User: My target is a NodB homology domain-containing protein from Eubacteriales: MLSILKKKKVHVTFFMTGGWIEQYPDDVKAIAAAGHELGNHSENHKQMSTLSSEECKKELMTPHKKVKKLTGIDMKVFRPPYGDYNDTLITTVRECGYSPIQWDVDTHDVDSNTLLRAI

My starting nanobody is: QVQLVETGGGLVQPGGSLRLSCTASGFFRLIQELTWYRQAPGKQRELVAVIAIHDGGTNYTDSVRGRFTISRDNTKNMVYLQMNSLKPEDTAVYYCNVLGLHSWGQGTQVTVSS

Backbone model:
Amino acid sequence: MLSILKKKKVHVTFFMTGGWIEQYPDDVKAIAAAGHELGNHSENHKQMSTLSSEECKKELMTPHKKVKKLTGIDMKVFRPPYGDYNDTLITTVRECGYSPIQWDVDTHDVDSNTLLRAI
Amino acid sequence: QVQLVETGGGLVQPGGSLRLSCTASGFFRLIQELTWYRQAPGKQRELVAVIAIHDGGTNYTDSVRGRFTISRDNTKNMVYLQMNSLKPEDTAVYYCNVLGLHSWGQGTQVTVSS
Repeated sequence: MLSILKKKKVHVTFFMTGGWIEQYPDDVKAIAAAGHELGNHSENHKQMSTLSSEECKKELMTPHKKVKKLTGIDMKVFRPPYGDYNDTLITTVRECGYSPIQWDVDTHDVDSNTLLRAI
Repeated sequence: QVQLVETGGGLVQPGGSLRLSCTASGFFRLIQELTWYRQAPGKQRELVAVIAIHDGGTNYTDSVRGRFTISRDNTKNMVYLQMNSLKPEDTAVYYCNVLGLHSWGQGTQVTVSS
């Protein structure tokens, strides 16, 4: 996949969970070295609308620290697991210096996840 | 472009079952979350089911909850949509996709008709 993206000169954002980062640290480094953006997809892929602000912060910052240790990069974009969010999550994510990102399947023009937008 | 290939559609009677398959050419390990969508004629494409490939969690749109099951086989690099108790309103082209990919596959037609 990375070779196809390099051949087409395309840079994308990879949203990664904490478990995936631990399992594939060399892939994290390769994605970053290829010039792609690293994005945060929580530690455990939970429905984060069910979590307190403190729990949301832990789910966000645990994978943040893992990527920082591997690459020196501070991730800046977060995509909620399942697209699931509430005001508590959005406020918490922004307080941690993150931009929350979502696609909106409910819009009339749902020609896919190309409708990514900052929340 | 990275491609996902949908298979397993067909014609089935109401109350019947089908299993759809989604394959990713050479990049399955990089997929964190995979989503099935469907689009009926004259309708907008809608989310059906989501799976966290490595973490195992699932979620569904309300109209299919309890009838459809999304699952994965990481040894075969496959994601499945098991569709049970099919209704005429489930008739659509079904697509699998990954957030951040620009291209859609051709999809697979599911037709539920008596």

Where does it sit?

Expert: Its CDR1 lies against target Met1, Trp20 and Asp27 and reaches a polar cluster of His41, His45 and Arg79. CDR2 covers target Thr17 and Tyr82, while CDR3 meets Trp103. Numbering is sequential along each chain, not an antibody scheme. All structures and outcomes here are computed predictions, not measurements.

User: Binder Arg29 touches target Trp20, Tyr24 and Asp27; Gln32 touches Met16, Thr17 and Trp20; Leu101 has no steady partner. Does the R29Y, Q32G, L101S design outperform the start?

Expert: No, it is predicted to underperform badly, with no reliable pose. Losing Arg29's salt bridge to target Asp27 and Gln32's packing may unseat CDR1.

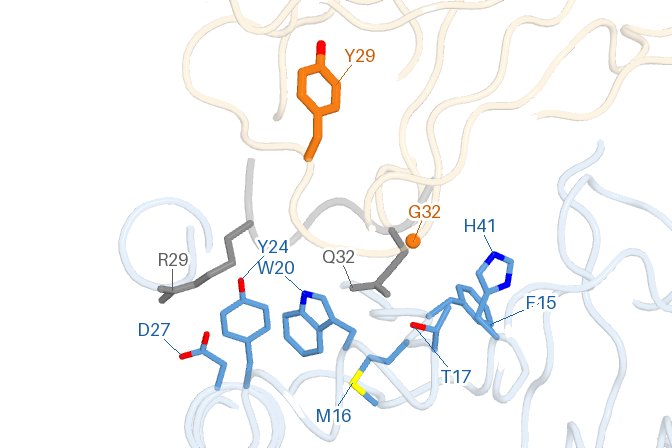
Q32G and R29Y near target Met16, Trp20 and Asp27, with old side chains gray, new ones orange and target residues blue. The close-ups each come from a single predicted structure, whose polar contacts are dashed; the discussion ignores those that don't recur across predictions.

User: Binder Asp55 hydrogen-bonds to target Thr17 and rests on His45; His102 grazes Thr114. With D55G and H102R, would binding suffer?

Expert: Yes, predicted binding suffers. Arg102 reaches target Val110 and Gly57's backbone bonds to Tyr82, but Gly55 holds nothing, probably the greater loss.

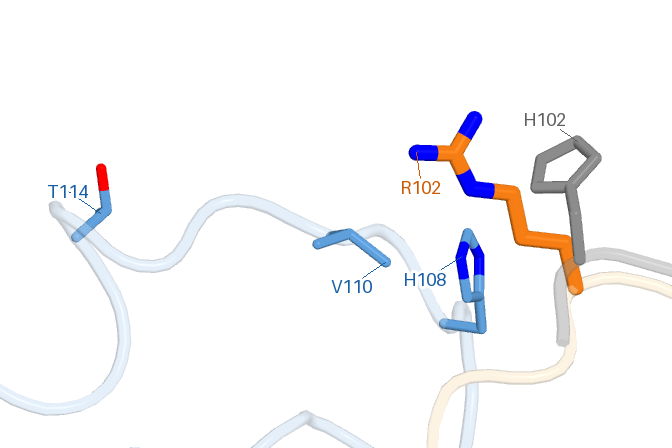
H102R near target Val110 and Thr114.

User: Binder Thr58 skims target Tyr82, Asn59 packs against it, and Gly100 has no stable contact. Tell me if T58V, N59Q and G100T compromise binding.

Expert: They don't; they strengthen predicted binding, making this the incumbent. Gln59 adds a hydrogen bond to target Gln47, Thr100 meets Phe14, and His102 settles on Val12. Val58 still only skims Tyr82. Filling unused space plausibly helps, though no replacement is isolated.

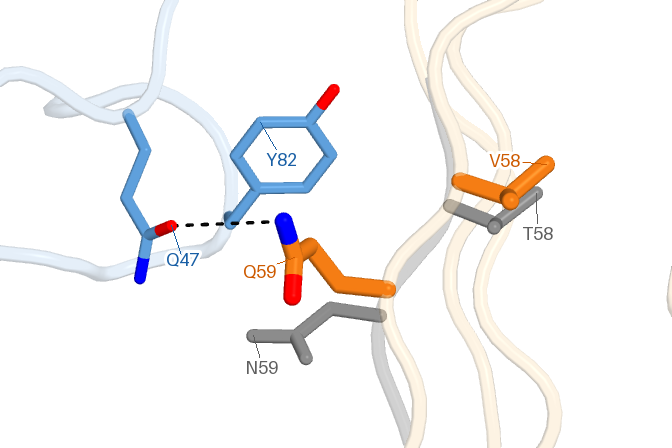
N59Q and T58V beside target Gln47 and Tyr82.

User: Binder Phe27 and Leu101 brush target Met1, Leu101 also brushes Asn113, and Val50 rests on Tyr82. Does F27Y, V50A, L101F outperform the incumbent?

Expert: No, it underperforms in the prediction. Both new rings meet target Met1, Tyr27 reaches Ile4, and Gln32 gains a bond to Thr17. Ala50, however, scarcely reaches Tyr82, which may outweigh those gains.

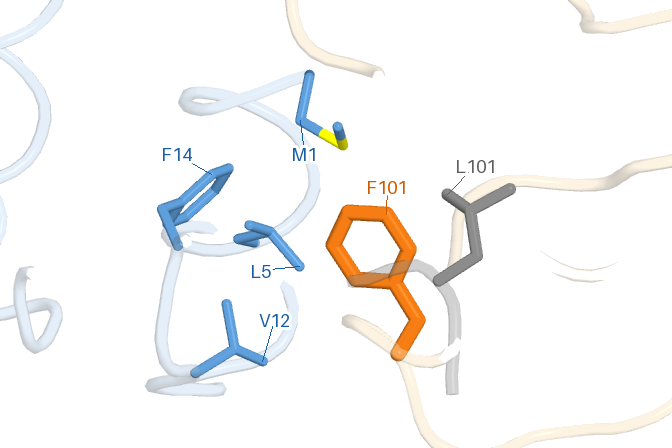
L101F near target Met1, Leu5 and Phe14.

User: Binder Val50 and, lightly, Gly57 touch target Tyr82; Ser103 grazes Asp111 and Asn113. Would binding suffer with V50L, G57T and S103P?

Expert: Yes, predicted binding drops sharply, and the pose is uncertain. Extra bulk could crowd target Tyr82, or proline could distort CDR3.

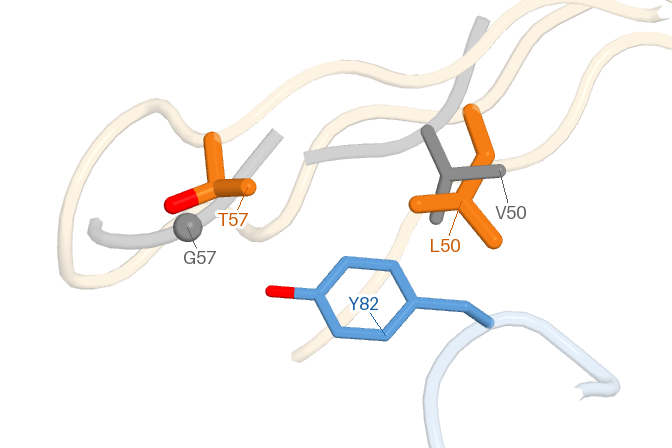
V50L and G57T around target Tyr82.

User: Binder Arg29 pairs with target Asp27, Ala52 touches His45, Leu99 meets Arg79 and Trp103, and His102 touches Val12. Tell me if R29N, A52Q, L99W and H102P compromise binding.

Expert: Yes, predicted binding is severely compromised, with no dependable placement. Asparagine cannot keep the salt bridge, but with all three loops altered the cause is unclear.

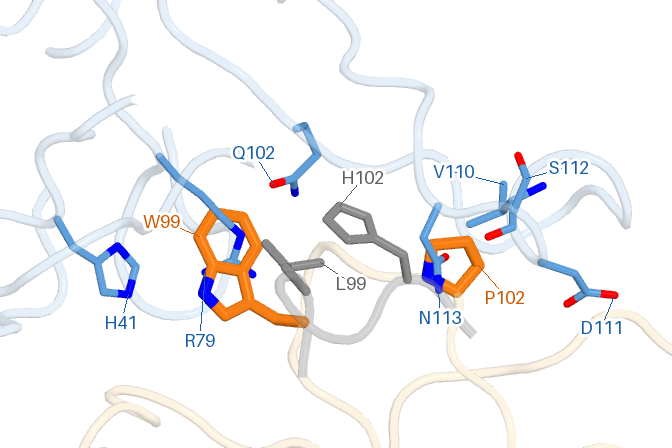
L99W and H102P near target Arg79 and Asn113.

User: Binder Glu33 bonds to target His41, His45, Arg79 and Tyr82's backbone. Phe27 brushes Met1, Gln32 bonds to Thr17's backbone, and Leu99 meets Trp103. Does F27N, Q32N, E33D, L99F outperform the incumbent?

Expert: No, it is predicted to fall far behind and finds no convincing pose. Asn32 and Asp33 keep their predecessors' chemistry but are one carbon shorter, so they may not reach their partners.

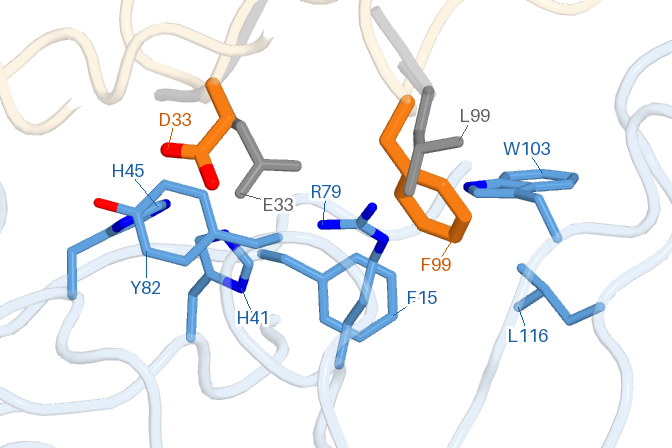
L99F and E33D near target His41, Arg79 and Trp103.

User: Binder Leu30 lies on target Met1 and Trp20; Val98 has no steady partner. If L30I and V98D were made, would binding suffer?

Expert: No, predicted binding actually improves, and this becomes the incumbent. Ile30 adds target Phe14 and Phe27 gains Ile4, although binder Val2 and His102 lose contacts. Asp98 only grazes target Trp103. Isoleucine's branching may fit the hydrophobic patch better, but Asp98 could also contribute.

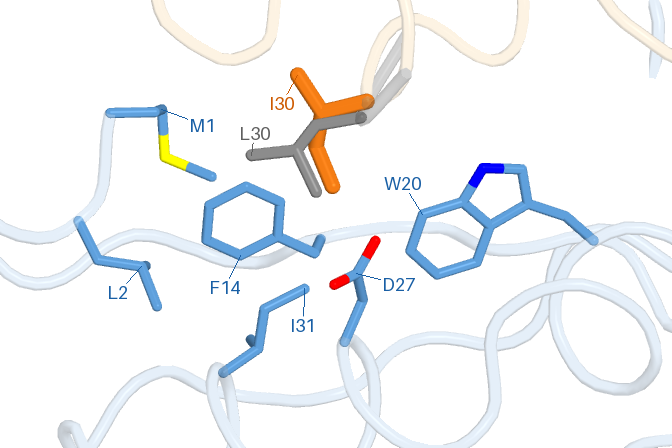
L30I among target Met1, Phe14 and Trp20.

User: Binder Phe27 covers target Met1 and Ile4, Ala52 touches His45, and Leu99 sits on Trp103 and Val105. Tell me if F27M, A52M and L99W compromise binding.

Expert: Yes, heavily, according to the prediction. Trp99 adds target Arg79 and Met52 keeps His45, but Met27 loses Ile4, Glu33 loses its bond to Tyr82, and Asp55 leaves His45. Bulk on either side may disturb the polar cluster.

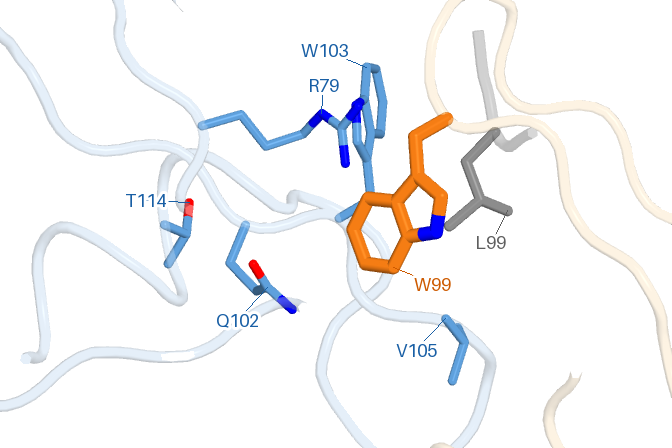
L99W beside target Arg79, Trp103 and Val105.

User: Binder Arg29, Gln32 and His54 all touch target Trp20. Does R29Y, Q32G, H54F outperform the incumbent?

Expert: No, its predicted binding is far weaker, with no trustworthy pose. R29Y and Q32G have now fared poorly alongside different replacements, casting suspicion on the pair without separating them.

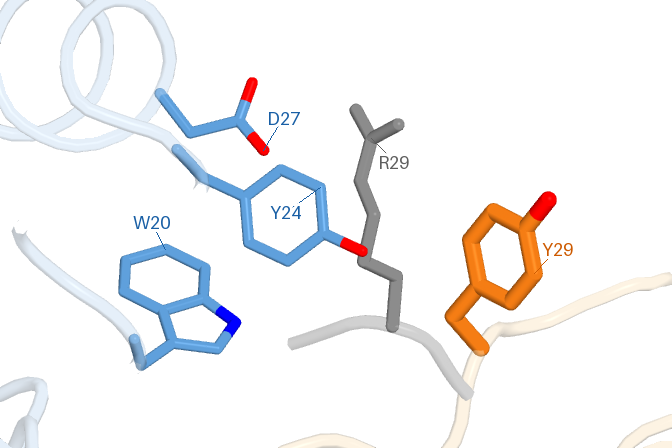
R29Y near target Trp20, Tyr24 and Asp27.

User: Binder Phe27 covers target Met1 and Ile4, while Arg29 and Glu33 form salt bridges with Asp27 and Arg79. Would F27W, R29I and E33I make binding suffer?

Expert: Yes, greatly in the model, which cannot place the binder reliably. Isoleucine supplies neither charge nor side-chain hydrogen bonds, so both bridges are presumably missed.

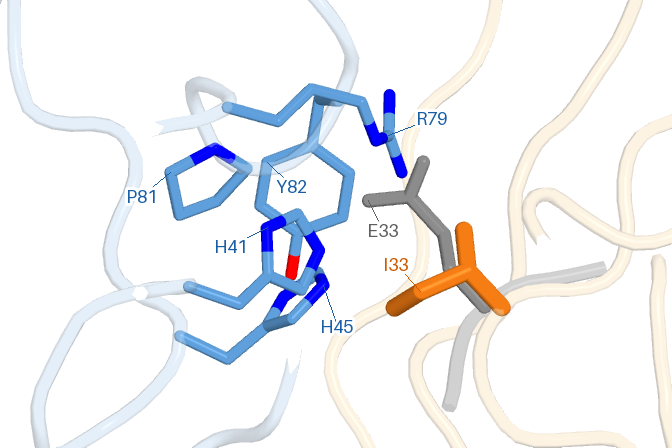
E33I facing target His41, His45 and Arg79.

User: Binder Val50 touches target Tyr82, Ala52 touches His45, Asp98 grazes Trp103, and Leu99 meets Trp103 and Val105. Tell me if V50A, A52P, D98N and L99V compromise binding.

Expert: Yes, predicted binding is much weaker and the pose unresolved. Smaller side chains may leave gaps, and proline may strain CDR2.

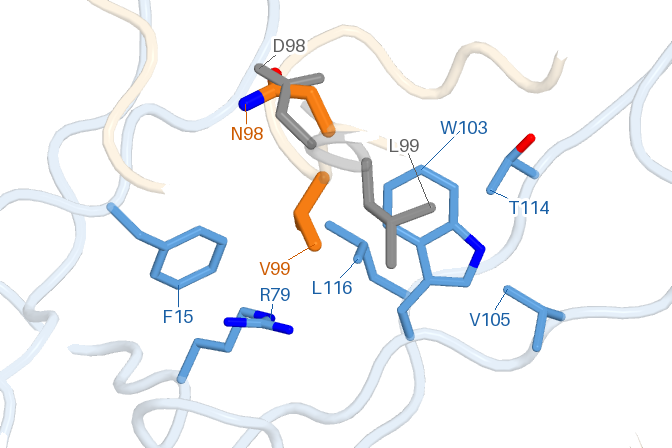
L99V and D98N near target Trp103 and Val105.

User: Binder Val58 skims target Tyr82; Gln59 rests on it and bonds to Gln47. Does V58S, Q59N outperform the incumbent?

Expert: No, it is predicted to underperform. Ser58 makes only glancing contacts, and Asn59 keeps target Tyr82 but loses the Gln47 bond. Packing on target Ile4 and His45 also thins, suggesting a small shift in seating.

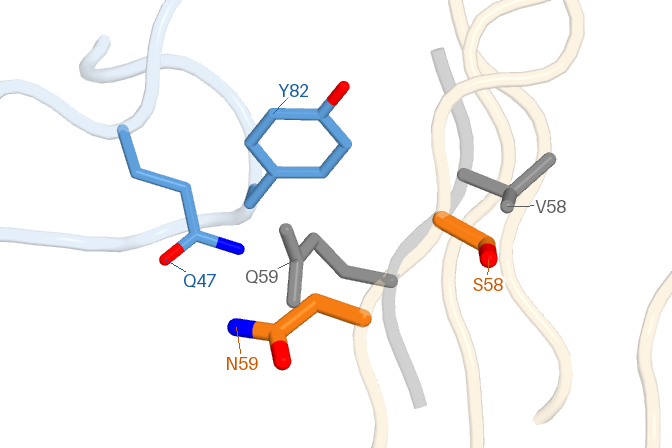
Q59N and V58S beside target Gln47 and Tyr82.

User: Binder Asp55 touches target Thr17 and His45, Gln59 bonds to Gln47, Leu101 covers Met1 and Leu5, and His102 grazes Thr114. With D55H, Q59N, L101Y and H102R, would binding suffer?

Expert: No, predicted binding improves, giving a new incumbent. His55 gives up the hydrogen bond but packs against target Thr17, Asn44 and His45. Tyr101 keeps Met1 and Leu5, Arg102 lies along Asn113 and Thr114, and Phe27 trades Ile4 for Asp27. Asn59 bonds to target Gln47 here, so its shorter length is no barrier. Broader packing may explain the shared gain.

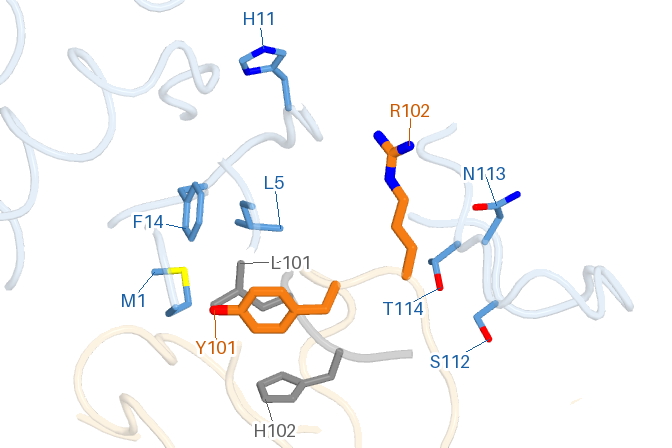
H102R and L101Y near target Met1, Leu5, Asn113 and Thr114.

User: Binder Glu33 pairs with target Arg79, Gly57 skims Tyr82, Leu99 meets Trp103, and Tyr101 covers Met1 and Leu5. Tell me if E33R, G57E, L99P and Y101W compromise binding.

Expert: Yes, predicted binding falls steeply, without a credible pose. Arg33 would face target Arg79, likely turning attraction into repulsion, and proline may deform CDR3.

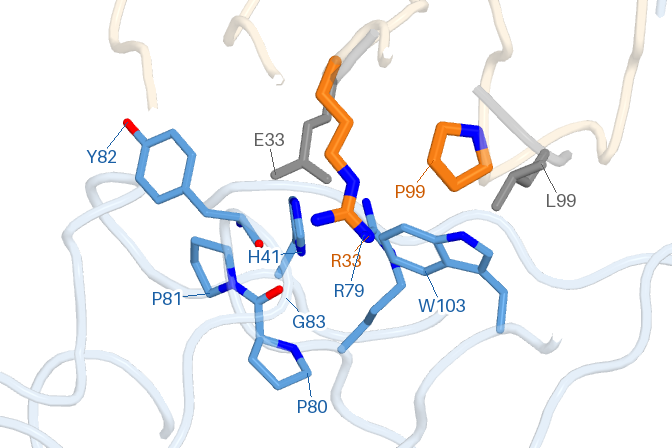
E33R and L99P near target His41, Arg79 and Trp103.

User: Binder Arg29, Gln32 and His54 surround target Trp20; Arg102 touches Asn113 and Thr114. Does R29N, Q32W, H54L, R102Y outperform the incumbent?

Expert: No, it trails far behind in the prediction, and its placement is uncertain. Rebuilding the surroundings of target Trp20 while removing the Asp27 salt bridge probably costs too much.

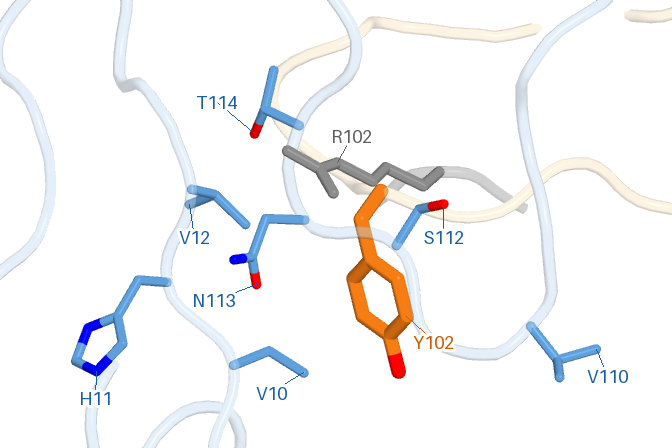
R102Y near target Val12, Asn113 and Thr114.

User: Binder Gly57 skims target Tyr82, Asn59 bonds to Gln47, Thr100 touches Phe14, and Ser103 grazes Ser112. Would binding suffer with G57K, N59F, T100V and S103T?

Expert: Yes, predicted binding suffers. Lys57 bonds to target Asn44's backbone, Val100 adds Met1, Leu99 gains His41 and Arg79, and Thr103 brushes Asn113. Phe59 keeps Tyr82 but cannot bond to Gln47, a possible cause that the contacts don't settle.

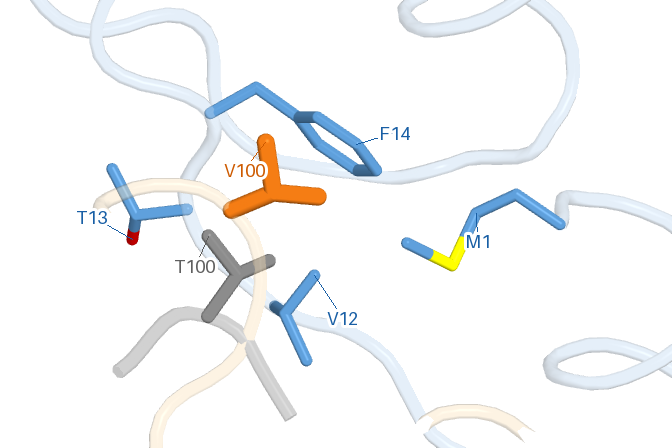
T100V near target Met1 and Phe14.

User: Binder His54 rests on target Trp20, and Gly57 skims Tyr82. Tell me if H54A and G57K compromise binding.

Expert: Yes, predicted binding is greatly compromised. Ala54 loses target Trp20, Lys57 merely grazes Tyr82, and His55 leaves Asn44, amid other shifts. The missing ring contact is a likely cause, though Lys57 may share responsibility.

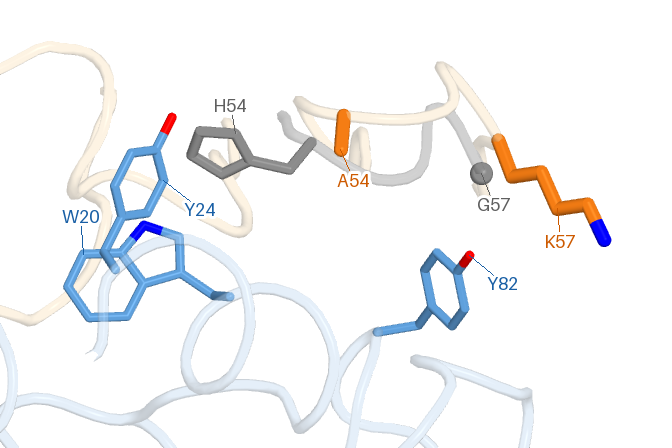
H54A and G57K near target Trp20 and Tyr82.

User: Binder Ile30 nestles among target Met1, Phe14, Trp20 and Ile31; His55 touches Thr17, Asn44 and His45; Gly57 skims Tyr82. Does I30R, H55L, G57W outperform the incumbent?

Expert: No, it is predicted to underperform by far, with no settled pose. A charge in that hydrophobic patch is probably costly, and tryptophan may crowd target Tyr82.

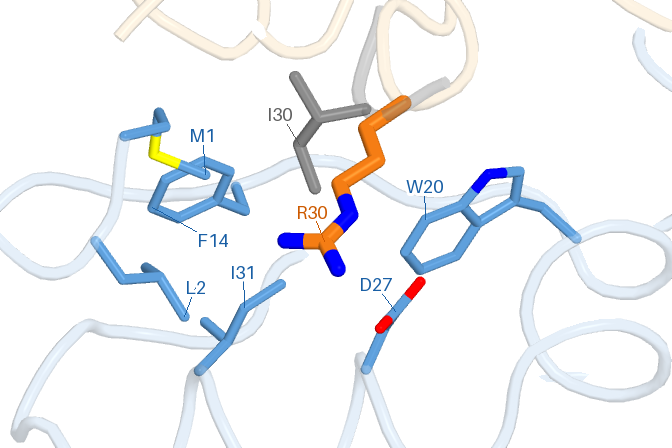
I30R among target Met1, Phe14, Trp20 and Ile31.

User: Which design is best overall, and what does this target want?

Expert: The best carries L30I, D55H, T58V, V98D, G100T, L101Y and H102R, with Asn59 restored. Its modelled interface is confident, and its predicted binding is far better than the start's.

Its sequence is: QVQLVETGGGLVQPGGSLRLSCTASGFFRIIQELTWYRQAPGKQRELVAVIAIHHGGVNYTDSVRGRFTISRDNTKNMVYLQMNSLKPEDTAVYYCNDLTYRSWGQGTQVTVSS

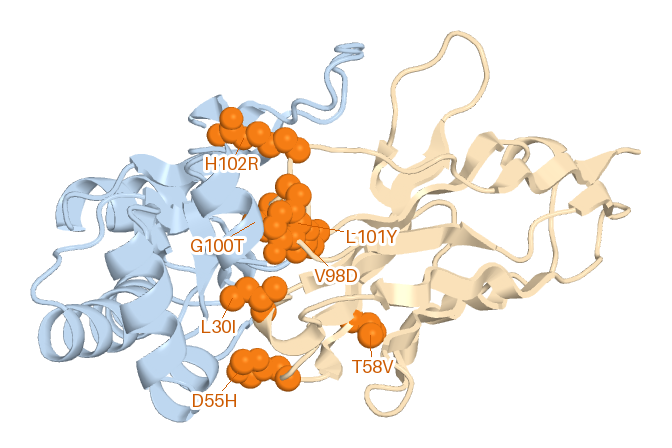
The final complex, target pale blue and binder pale orange, with side chains that differ from the start as orange spheres.

The predictions favor keeping two charged anchors on the binder: Arg29 against target Asp27, and full-length Glu33 among His41, His45 and Arg79. Around target Trp20, they favor Gln32, His54 and a branched hydrophobe at 30 that also reaches Phe14. Target Tyr82 appears to suit valine at 50 and an amide at 59 able to bond to Gln47, while His45 suits small Ala52 and the ring of His55. In CDR3, the favored set is Leu99 on target Trp103 and Val105, Thr100 on Phe14, Tyr101 on Met1 and Leu5, and Arg102 along Asn113 and Thr114.

They disfavor removing either anchor, putting charge at 30, trimming 54 or 55, resizing 50 or 99, enlarging 52 or Gly57, and adding loop prolines. Because every design combines replacements, each single-position preference remains an inference.